User: The target is a secreted protein, and the binder is a nanobody, numbered sequentially.

Target sequence: MVRLRSALLALLTAAACVALPGSWASASPGDTATMCSSSLTPSGWVDVQWWNSWACGTTFNPNMKKIQQVSGMPIGSTVNACASTLPPAGWVQVNRFYSGACQYSAVPSHDPNTWTIKRVS

Starting nanobody: QVQLVESGGGLVQPGGSLRLSCAASRSLSSFFMMGWYRQAPGKERESVASHHSSGIIAYADSVKGRFTISRDNAKNTVYLQMNSLKPEDTAVYYCTTLGFKGNDYSWGQGTQVTVSS

A model of the two together, with the target as the first chain:
């Protein structure tokens, strides 16, 4: 269970706030939010960045992620999404590459970890 | 390439239980994250549960307290125990795995779960 109290204390400077349960559908296409990796990325969103934050625990593993709303973006839109996210229905992978933003594991690697995904339907 | 085979779906009455299994073709310790997602007719795919290699487990709000993800490393198998099933849980359920190096995102063929009276 994610405690709203902890998120509020840790993220007072965040521009994009995680709203109450069920409010993910009210976000606009392209909006971003941050969350601890202990929470699932909502339907219609993709992971776009990972890092370590003490607000999400005391592990050395990356444990916080930035997510972006891609539901409702126009056909032809592209996003660079971390490989920790399945491309949503209607989106296809059109490129794959390494990005430091998408180091979702503490195991060092320069293997491709990022997809450019494109909405095709 | 990882092979994932889901099983355990079926027809069940509301309030019933099912246990889904996902047999992987390689050691579960090789995955950064394992999980389940589902797709209901006419709806977008949604994540249901995930099991992080660090031991962190997450659930969708709609299933918390009813579903339990677990794994058996000796059998290379991930489970989803689904209790107190509701008609809204009707969907095709897919097992997913993600490797540490980004080359290993995989999902299975899916198993149908139908909850109706």
């Amino acid at each position: 269970m994610v405690r709203l109290r902890s998120a509020l204390l840790a993220l007072l400077t965040a521009a994009a706030c995680v709203a109450l349960p069920g409010s993910w559908a009210s976000a606009s296409p392209g909006d971003t939010a941050t969350m601890c990796s202990s929470s699932l990325t909502p339907s219609g969103w993709v992971d776009v960045q990972w890092w370590n934050s003490w607000a999400c625990g005391t592990t050395f593993n990356p444990n916080m992620k930035k997510i972006q709303q891609v539901s409702g973006m126009p056909i032809g839109s592209t996003v660079n999404a971390c490989a920790s996210t399945l491309p949503p229905a209607g989106w296809v992978q059109v490129n794959r590459f390494y990005s430091g933003a998408c180091q979702y594991s503490a195991v060092p690697s320069h293997d491709p970890n990022t997809w450019t995904i494109k909405r095709v339907s | 390439q990882v092979q994932l085979v889901e099983s355990g779906g079926g027809l069940v009455q509301p309030g019933g239980s099912l246990r889904l299994s996902c047999a992987a073709s390689r050691s579960l310790s090789s995955f950064f994250m394992m999980g389940w997602y589902r797709q209901a007719p006419g709806k977008e795919r949604e994540s249901v549960a995930s099991h992080h290699s660090s031991g962190i487990i997450a659930y969708a709000d709609s299933v918390k307290g009813r579903f339990t993800i677990s794994r058996d490393n000796a059998k290379n198998t991930v489970y989803l125990q689904m209790n107190s099933l509701k008609p809204e849980d009707t969907a095709v359920y897919y097992c997913t795995t993600l490797g540490f190096k980004g080359n290993d995102y995989s999902w299975g063929q899916g198993t149908q779960v139908t909850v109706s009276s």

Model: All structures and outcomes here come from computational prediction and have not been tested experimentally.

User: The first trial changes the binder's Leu98 to Ala and Tyr105 to Pro, both in CDR3. Leu98 rests against the target's Ala83, Ser84 and Tyr104, and Tyr105 against its Leu86 and Trp115. What happens?

Model: This variant is expected to be a weaker binder, and it has no reliable placement on the target. Both replacements remove hydrophobic surface, and proline also constrains the backbone, so either could be responsible.

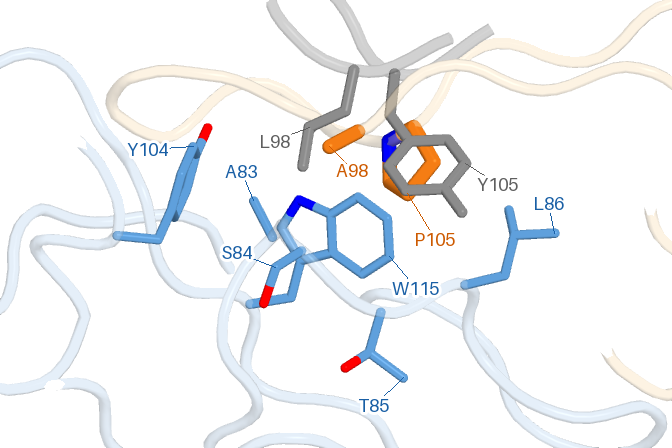
Leu98 to Ala and Tyr105 to Pro on the earlier pose near target Ala83, Leu86 and Trp115, with old side chains gray, new ones orange and target residues blue. Throughout, dashed lines are the polar contacts of just the one model drawn; the text goes by what most predictions agree on, which may be fewer bonds.

User: What about Ala58 to Leu in CDR2, with Asn103 to Leu in CDR3? Ala58 sits against the target's Ser39 and Leu40, while Asn103 grazes its Arg96 and Pro112.

Model: The pair is predicted to be harmful, and the binding position becomes uncertain. Leucine may be too bulky at 58, or a poor neighbor for the charged arginine.

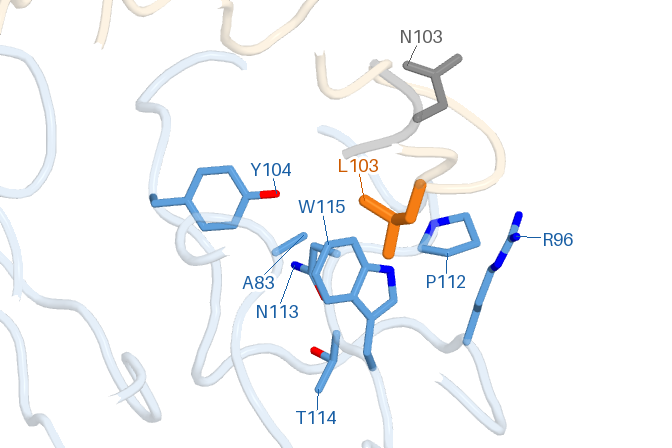
Asn103 to Leu, with target Arg96 and Pro112.

User: And aromatics at those same contacts, Ala58 to Phe and Asn103 to Trp?

Model: That is expected to be a much weaker binder, again without a dependable pose. Larger side chains fare worse than the leucines, which suggests crowding at one or both sites.

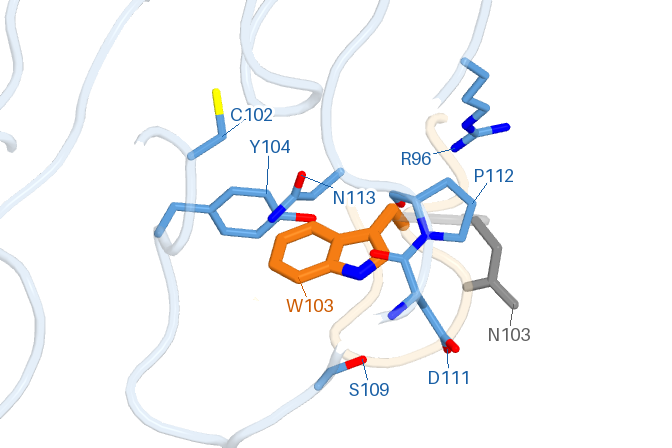
Asn103 to Trp on the earlier pose, with target Arg96, Tyr104 and Pro112.

User: Next come Ile57 to Lys and Tyr59 to Trp in CDR2. The old residues only brush the target's Ser38 and Leu40, respectively.

Model: These are predicted to be harmful, leaving no clear binding arrangement. Such faint original contacts do not explain the loss.

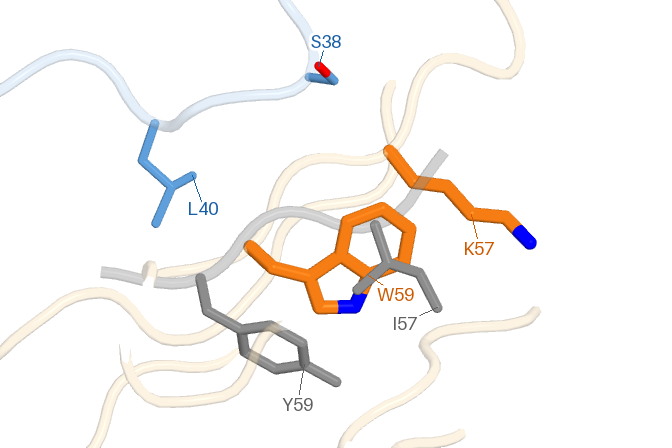
Ile57 to Lys and Tyr59 to Trp, with target Ser38 and Leu40.

User: How about Leu98 to Met and Gly102 to Asn? Both old residues reach the target's Tyr104, Gly102 through a backbone hydrogen bond and Leu98 while also touching Ala83 and Ser84.

Model: The combination is predicted to be harmless but no improvement, so the starting design remains the running best. The binder shifts, setting Met98 against the target's Ala83, Leu86 and Trp115, and Asn102 against its Arg96. Backbone hydrogen bonds form to the target's Asn61 and Arg96 as others to Ser43 and Tyr104 disappear, so gains and losses may cancel.

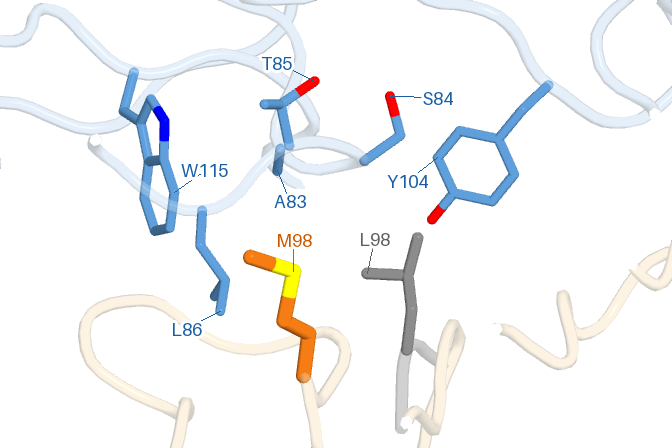
Leu98 to Met, with target Ala83, Leu86 and Trp115.

User: Suppose Ala58 goes to Asn and Tyr105 to His, where they meet the target's Ser39 and Leu40, and its Leu86 and Trp115?

Model: A weaker binder is expected, with no settled pose. Both replacements bring polar groups toward a target leucine, which may be unfavorable.

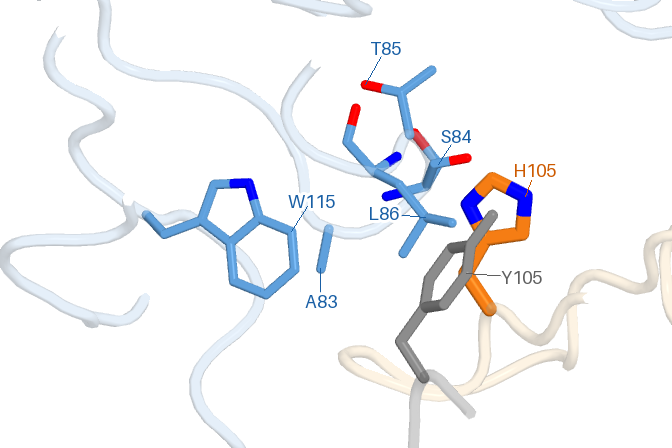
Tyr105 to His, with target Leu86 and Trp115.

User: Now Ser50 to Gly in CDR2, with Gly102 to Ser. Ser50 skims the target's Leu40, and Gly102 makes that backbone bond to its Tyr104.

Model: They are predicted to be harmful, and the docking is unresolved. Asparagine was tolerated at 102 alongside Met98, so a strict need for glycine seems unlikely, and the cause is unclear.

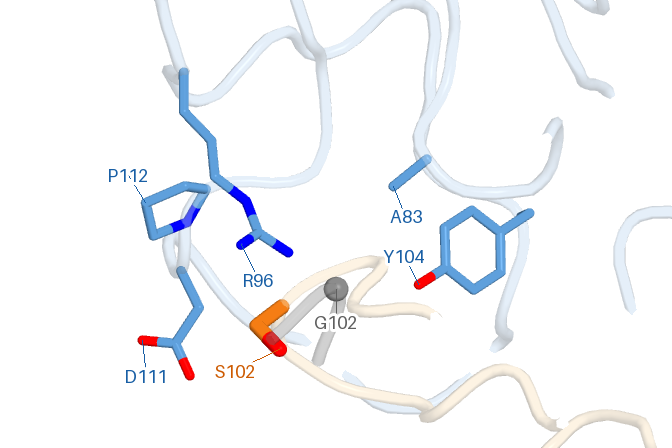
Gly102 to Ser on the earlier pose, with target Arg96 and Tyr104.

User: What of Ala58 to Gly and Lys101 to Gly? Ala58 contacts the target's Ser39 and Leu40, and Lys101, in CDR3, lies against its Asp111.

Model: The result is expected to be a weaker binder that finds no convincing position. Losing either side-chain contact could matter, as could the added flexibility.

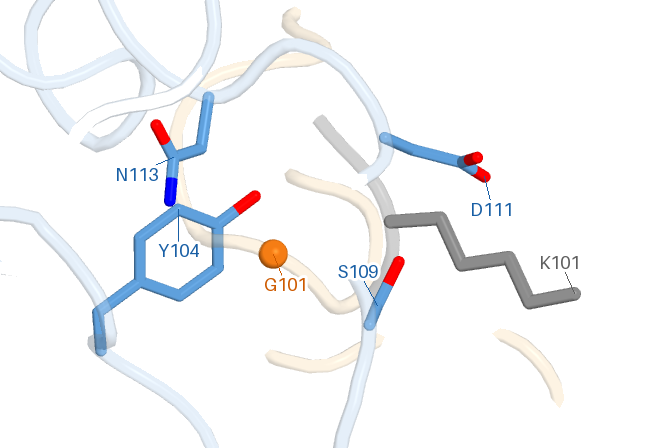
Lys101 to Gly on the earlier pose, with target Tyr104 and Asp111.

User: The next trial has Phe32 to Asn in CDR1 and Ile56 to Thr in CDR2. Phe32 leans on the target's Tyr104 and Ser105, and Ile56 on its Ser38.

Model: This is expected to be a stronger binder, and it becomes the running best. The pose shifts: Asn32 stays against the target's Tyr104, and Thr56 meets its Ser37. The binder's His52 now contacts the target's Trp50 and Ser84, hydrogen bonding to the latter's backbone, although bonds to Ser43 and Tyr104 are lost. Smaller, polar side chains may permit this new seating, but neither can be credited alone.

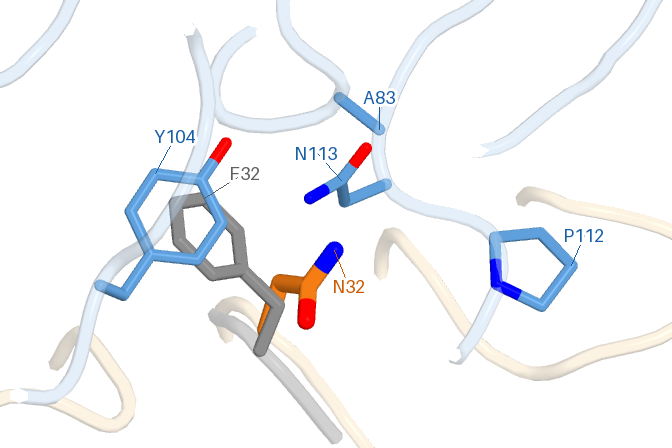
Phe32 to Asn, with the old binder laid onto the new pose, near target Ala83 and Tyr104.

User: From there, what about Ser53 to Arg and Ser54 to Gly in CDR2? Ser53 hardly reaches the target's Tyr104, while Ser54 presses on it and makes a backbone hydrogen bond to its Asn61.

Model: A much stronger binder is expected, and both replacements join the running best. Arg53 forms a salt bridge with the target's Asp111, Gly54 keeps the Asn61 bond, and the binder's Asn32 gains a hydrogen bond to the backbone of target Pro112. The charge pairing is a plausible reason, though glycine may also ease the turn.

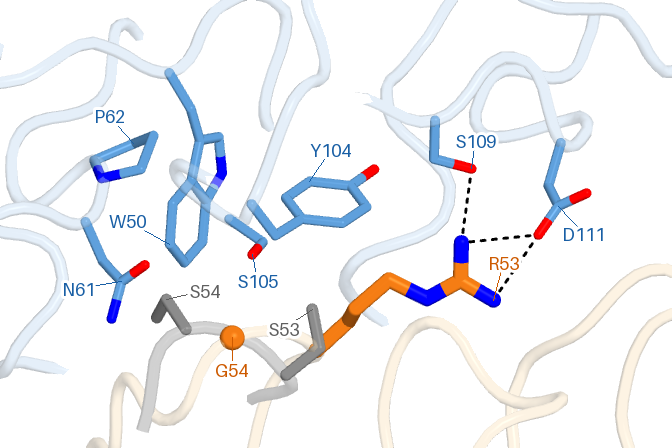
Ser53 to Arg and Ser54 to Gly, with target Asn61, Tyr104 and Asp111.

User: Then Ala58 to Trp and Tyr59 to Leu? Ala58 now nestles against the target's Ser38, Ser39 and Leu40, and Tyr59 pairs backbone to backbone with that Ser38.

Model: These are predicted to be very harmful, with no trustworthy pose. Where backbones approach so closely, tryptophan probably cannot fit.

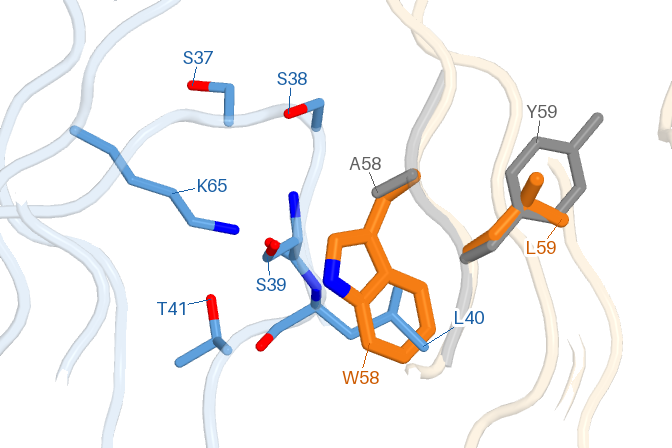
Ala58 to Trp and Tyr59 to Leu on the earlier pose, with target Ser38, Ser39 and Leu40.

User: Consider Phe100 to Tyr and Asp104 to Thr in CDR3. Phe100 touches the target's Pro112 and makes a backbone hydrogen bond to its Arg96. The binder's Asp104 forms a salt bridge with that arginine and a hydrogen bond with target Gln93.

Model: This is expected to be a far weaker binder. Tyr100 only grazes the target's Asp111, and Thr104 still touches Gln93 but makes neither of the aspartate's bonds. Losing the charge and displacing the ring probably both cost something.

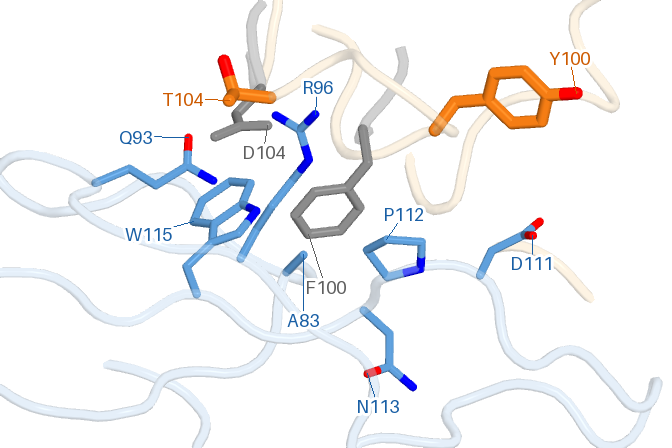
Phe100 to Tyr and Asp104 to Thr, with target Gln93, Arg96 and Pro112.

User: How do Gly55 to Glu and Ala58 to Gly fare? Gly55, in CDR2, has no consistent contact, while Ala58 lies on the target's Ser38 to Leu40 stretch.

Model: The prediction is that they are very harmful. Glu55 scarcely reaches the target's Asn61, Gly58 only skims the serine-rich loop, and the binder's Thr56 loses target Ser37. The binder's Tyr105 gains contact with target Gln93, but the loosened CDR2 seems to outweigh that.

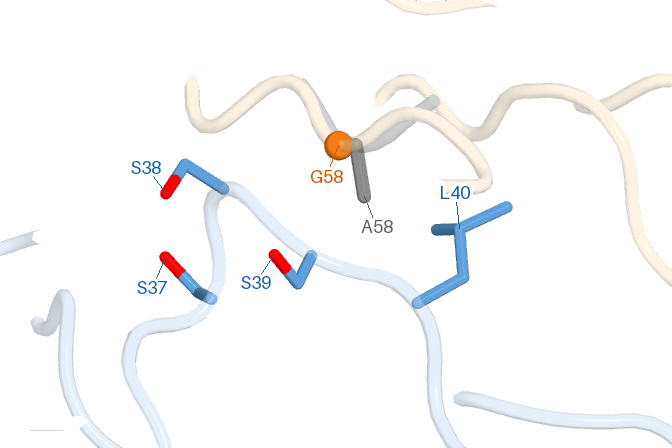
Ala58 to Gly, with target Ser37 through Leu40.

User: And Ile57 to Phe with Gly102 to Asp? Ile57 lightly touches the target's Ser37 and Ser38, and Gly102 now just brushes its Arg96.

Model: A weaker binder is expected. Both contacts stay marginal, and Asp102 forms no salt bridge with the arginine, so the contacts leave the decline unexplained.

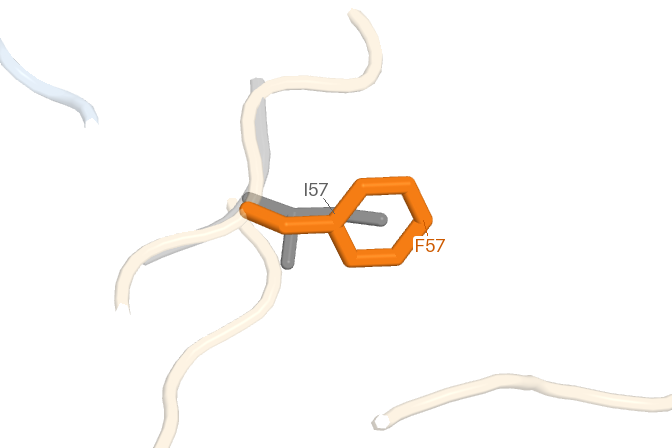
Ile57 to Phe, with no target residue close enough to be drawn.

User: What if Met33 goes to Leu in CDR1, along with Ala58 to Gly? Met33 rests on the target's Ser84, and Ala58 on its Ser38, Ser39 and Leu40.

Model: That pairing is predicted to be very harmful. Both new residues make only faint contact. The binder's Thr56 again loses target Ser37, and its Leu98 loses Ser84 and Thr85, despite a new hydrogen bond from binder Asp61 to target Ser39. The repeated loosening suggests that the methyl of Ala58 helps seat CDR2.

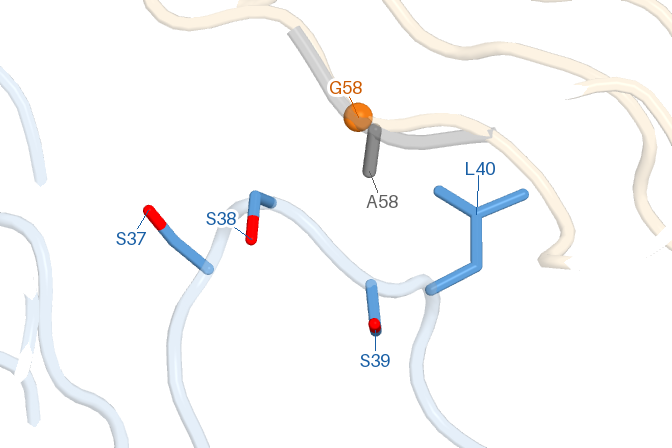
Ala58 to Gly, with target Ser38, Ser39 and Leu40.

User: Next are Lys101 to Gly and Tyr105 to Val. Lys101 now only grazes the target's Arg96, and Tyr105 covers its Leu86, Pro87 and Trp115.

Model: These are predicted to be helpful and are carried into the running best. Gly101 has no lasting contact, and Val105 keeps only Leu86. However, the binder's Phe100 gains target Trp115, its Asp104 fits against Arg96, and its Asn32 reaches Ala83. Trimming may let CDR3 settle closer, with valine preserving a nonpolar contact. Gly101 was part of a weaker variant earlier, so its partner or the pose probably matters.

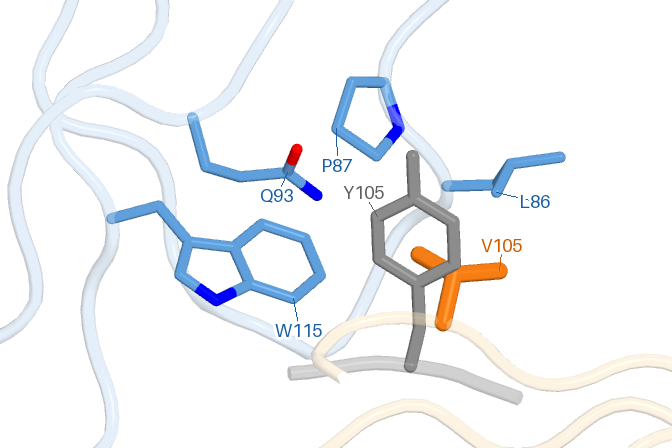
Tyr105 to Val, with target Leu86, Pro87 and Trp115.

User: What about Ser50 to Lys with Ala58 to Gly? Ser50 is at the fringe of the target's Leu40, and Ala58 still sits on Ser38 to Leu40.

Model: The variant is expected to be a much weaker binder, lacking a credible pose. A long, charged side chain may fit poorly near the leucine, on top of the lost methyl.

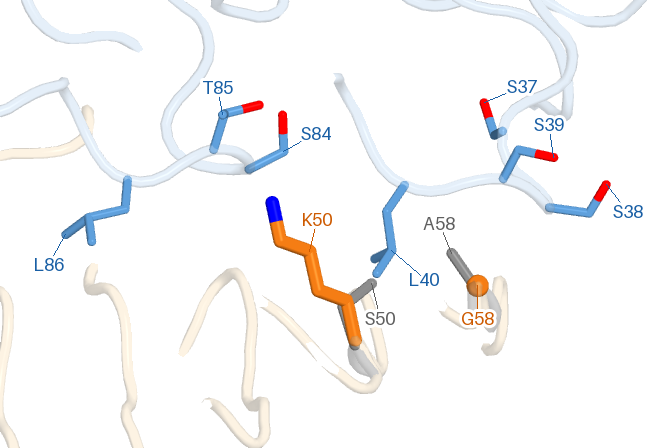
Ser50 to Lys and Ala58 to Gly on the earlier pose, with target Ser38, Leu40 and Ser84.

User: And Asn32 to Tyr with Ile57 to Ala? Asn32 contacts the target's Ala83 and Tyr104, while Ile57 brushes its Ser37 and Ser38.

Model: They are predicted to be very harmful, and the placement becomes unreliable. This pose arose when Phe32 was replaced, so it may leave no room for a ring there, though Ala57 could contribute.

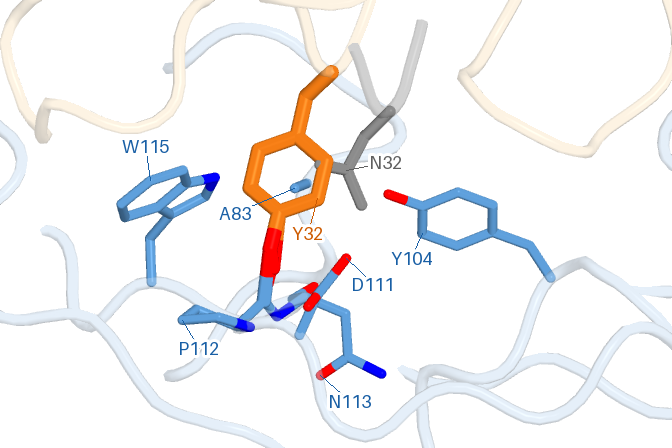
Asn32 to Tyr, with target Ala83, Tyr104 and Pro112.

User: How about Ala58 to Phe and Phe100 to Val? Ala58 lies against the target's Ser38 to Leu40, and Phe100 against its Ala83, Arg96 and Pro112 through Trp115.

Model: A far weaker binder is expected, with no well-defined pose. The pair probably crowds a tight site while underfilling a broad one.

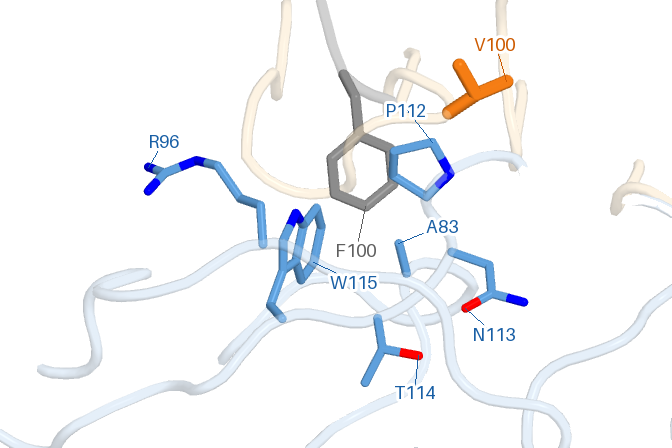
Phe100 to Val on the earlier pose, with target Arg96, Pro112 and Trp115.

User: Which design is best overall, and what does this target want?

Model: The best carries Phe32 to Asn, Ser53 to Arg, Ser54 to Gly, Ile56 to Thr, Lys101 to Gly and Tyr105 to Val. It is expected to be a much stronger binder than the start, with a confidently predicted interface.

Final nanobody: QVQLVESGGGLVQPGGSLRLSCAASRSLSSFNMMGWYRQAPGKERESVASHHRGGTIAYADSVKGRFTISRDNAKNTVYLQMNSLKPEDTAVYYCTTLGFGGNDVSWGQGTQVTVSS

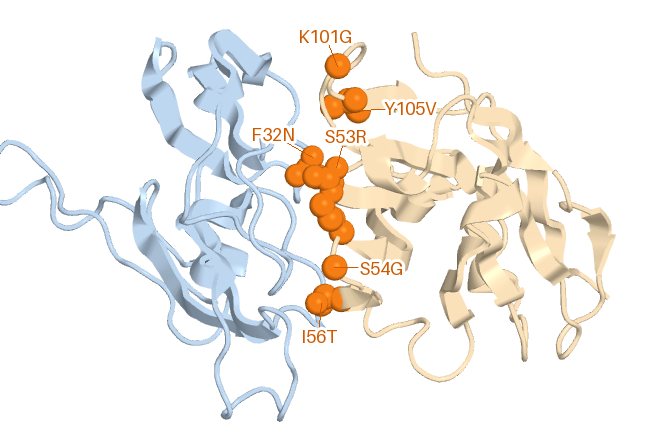
The final complex, with the target pale blue, the binder pale orange and side chains that differ from the start as orange spheres.

The predictions favor a hydrophobic center. The binder's Leu98 lies along the target's Ala83 to Leu86 and Trp115, and Phe100 fills the surface beside that tryptophan. The compact Val105 joins framework Tyr37 and Trp107 around target Leu86.

Around this center, they favor matched charges: binder Arg53 with target Asp111, and binder Asp104 with target Arg96. Hydrogen bonds run from the binder's His52, Gly54, Thr56 and Lys64 to the target's Ser84, Asn61, Pro62 and Ser39, respectively. Small polar side chains suit binder positions 32 and 56, and glycine is accommodated at 101.

Alanine looks best at binder position 58, since every variant with something larger or smaller there fares worse. The predictions also argue against a ring at 32, replacing Phe100 or removing the charge of Asp104. Because all replacements come in pairs, each single-position preference remains an inference.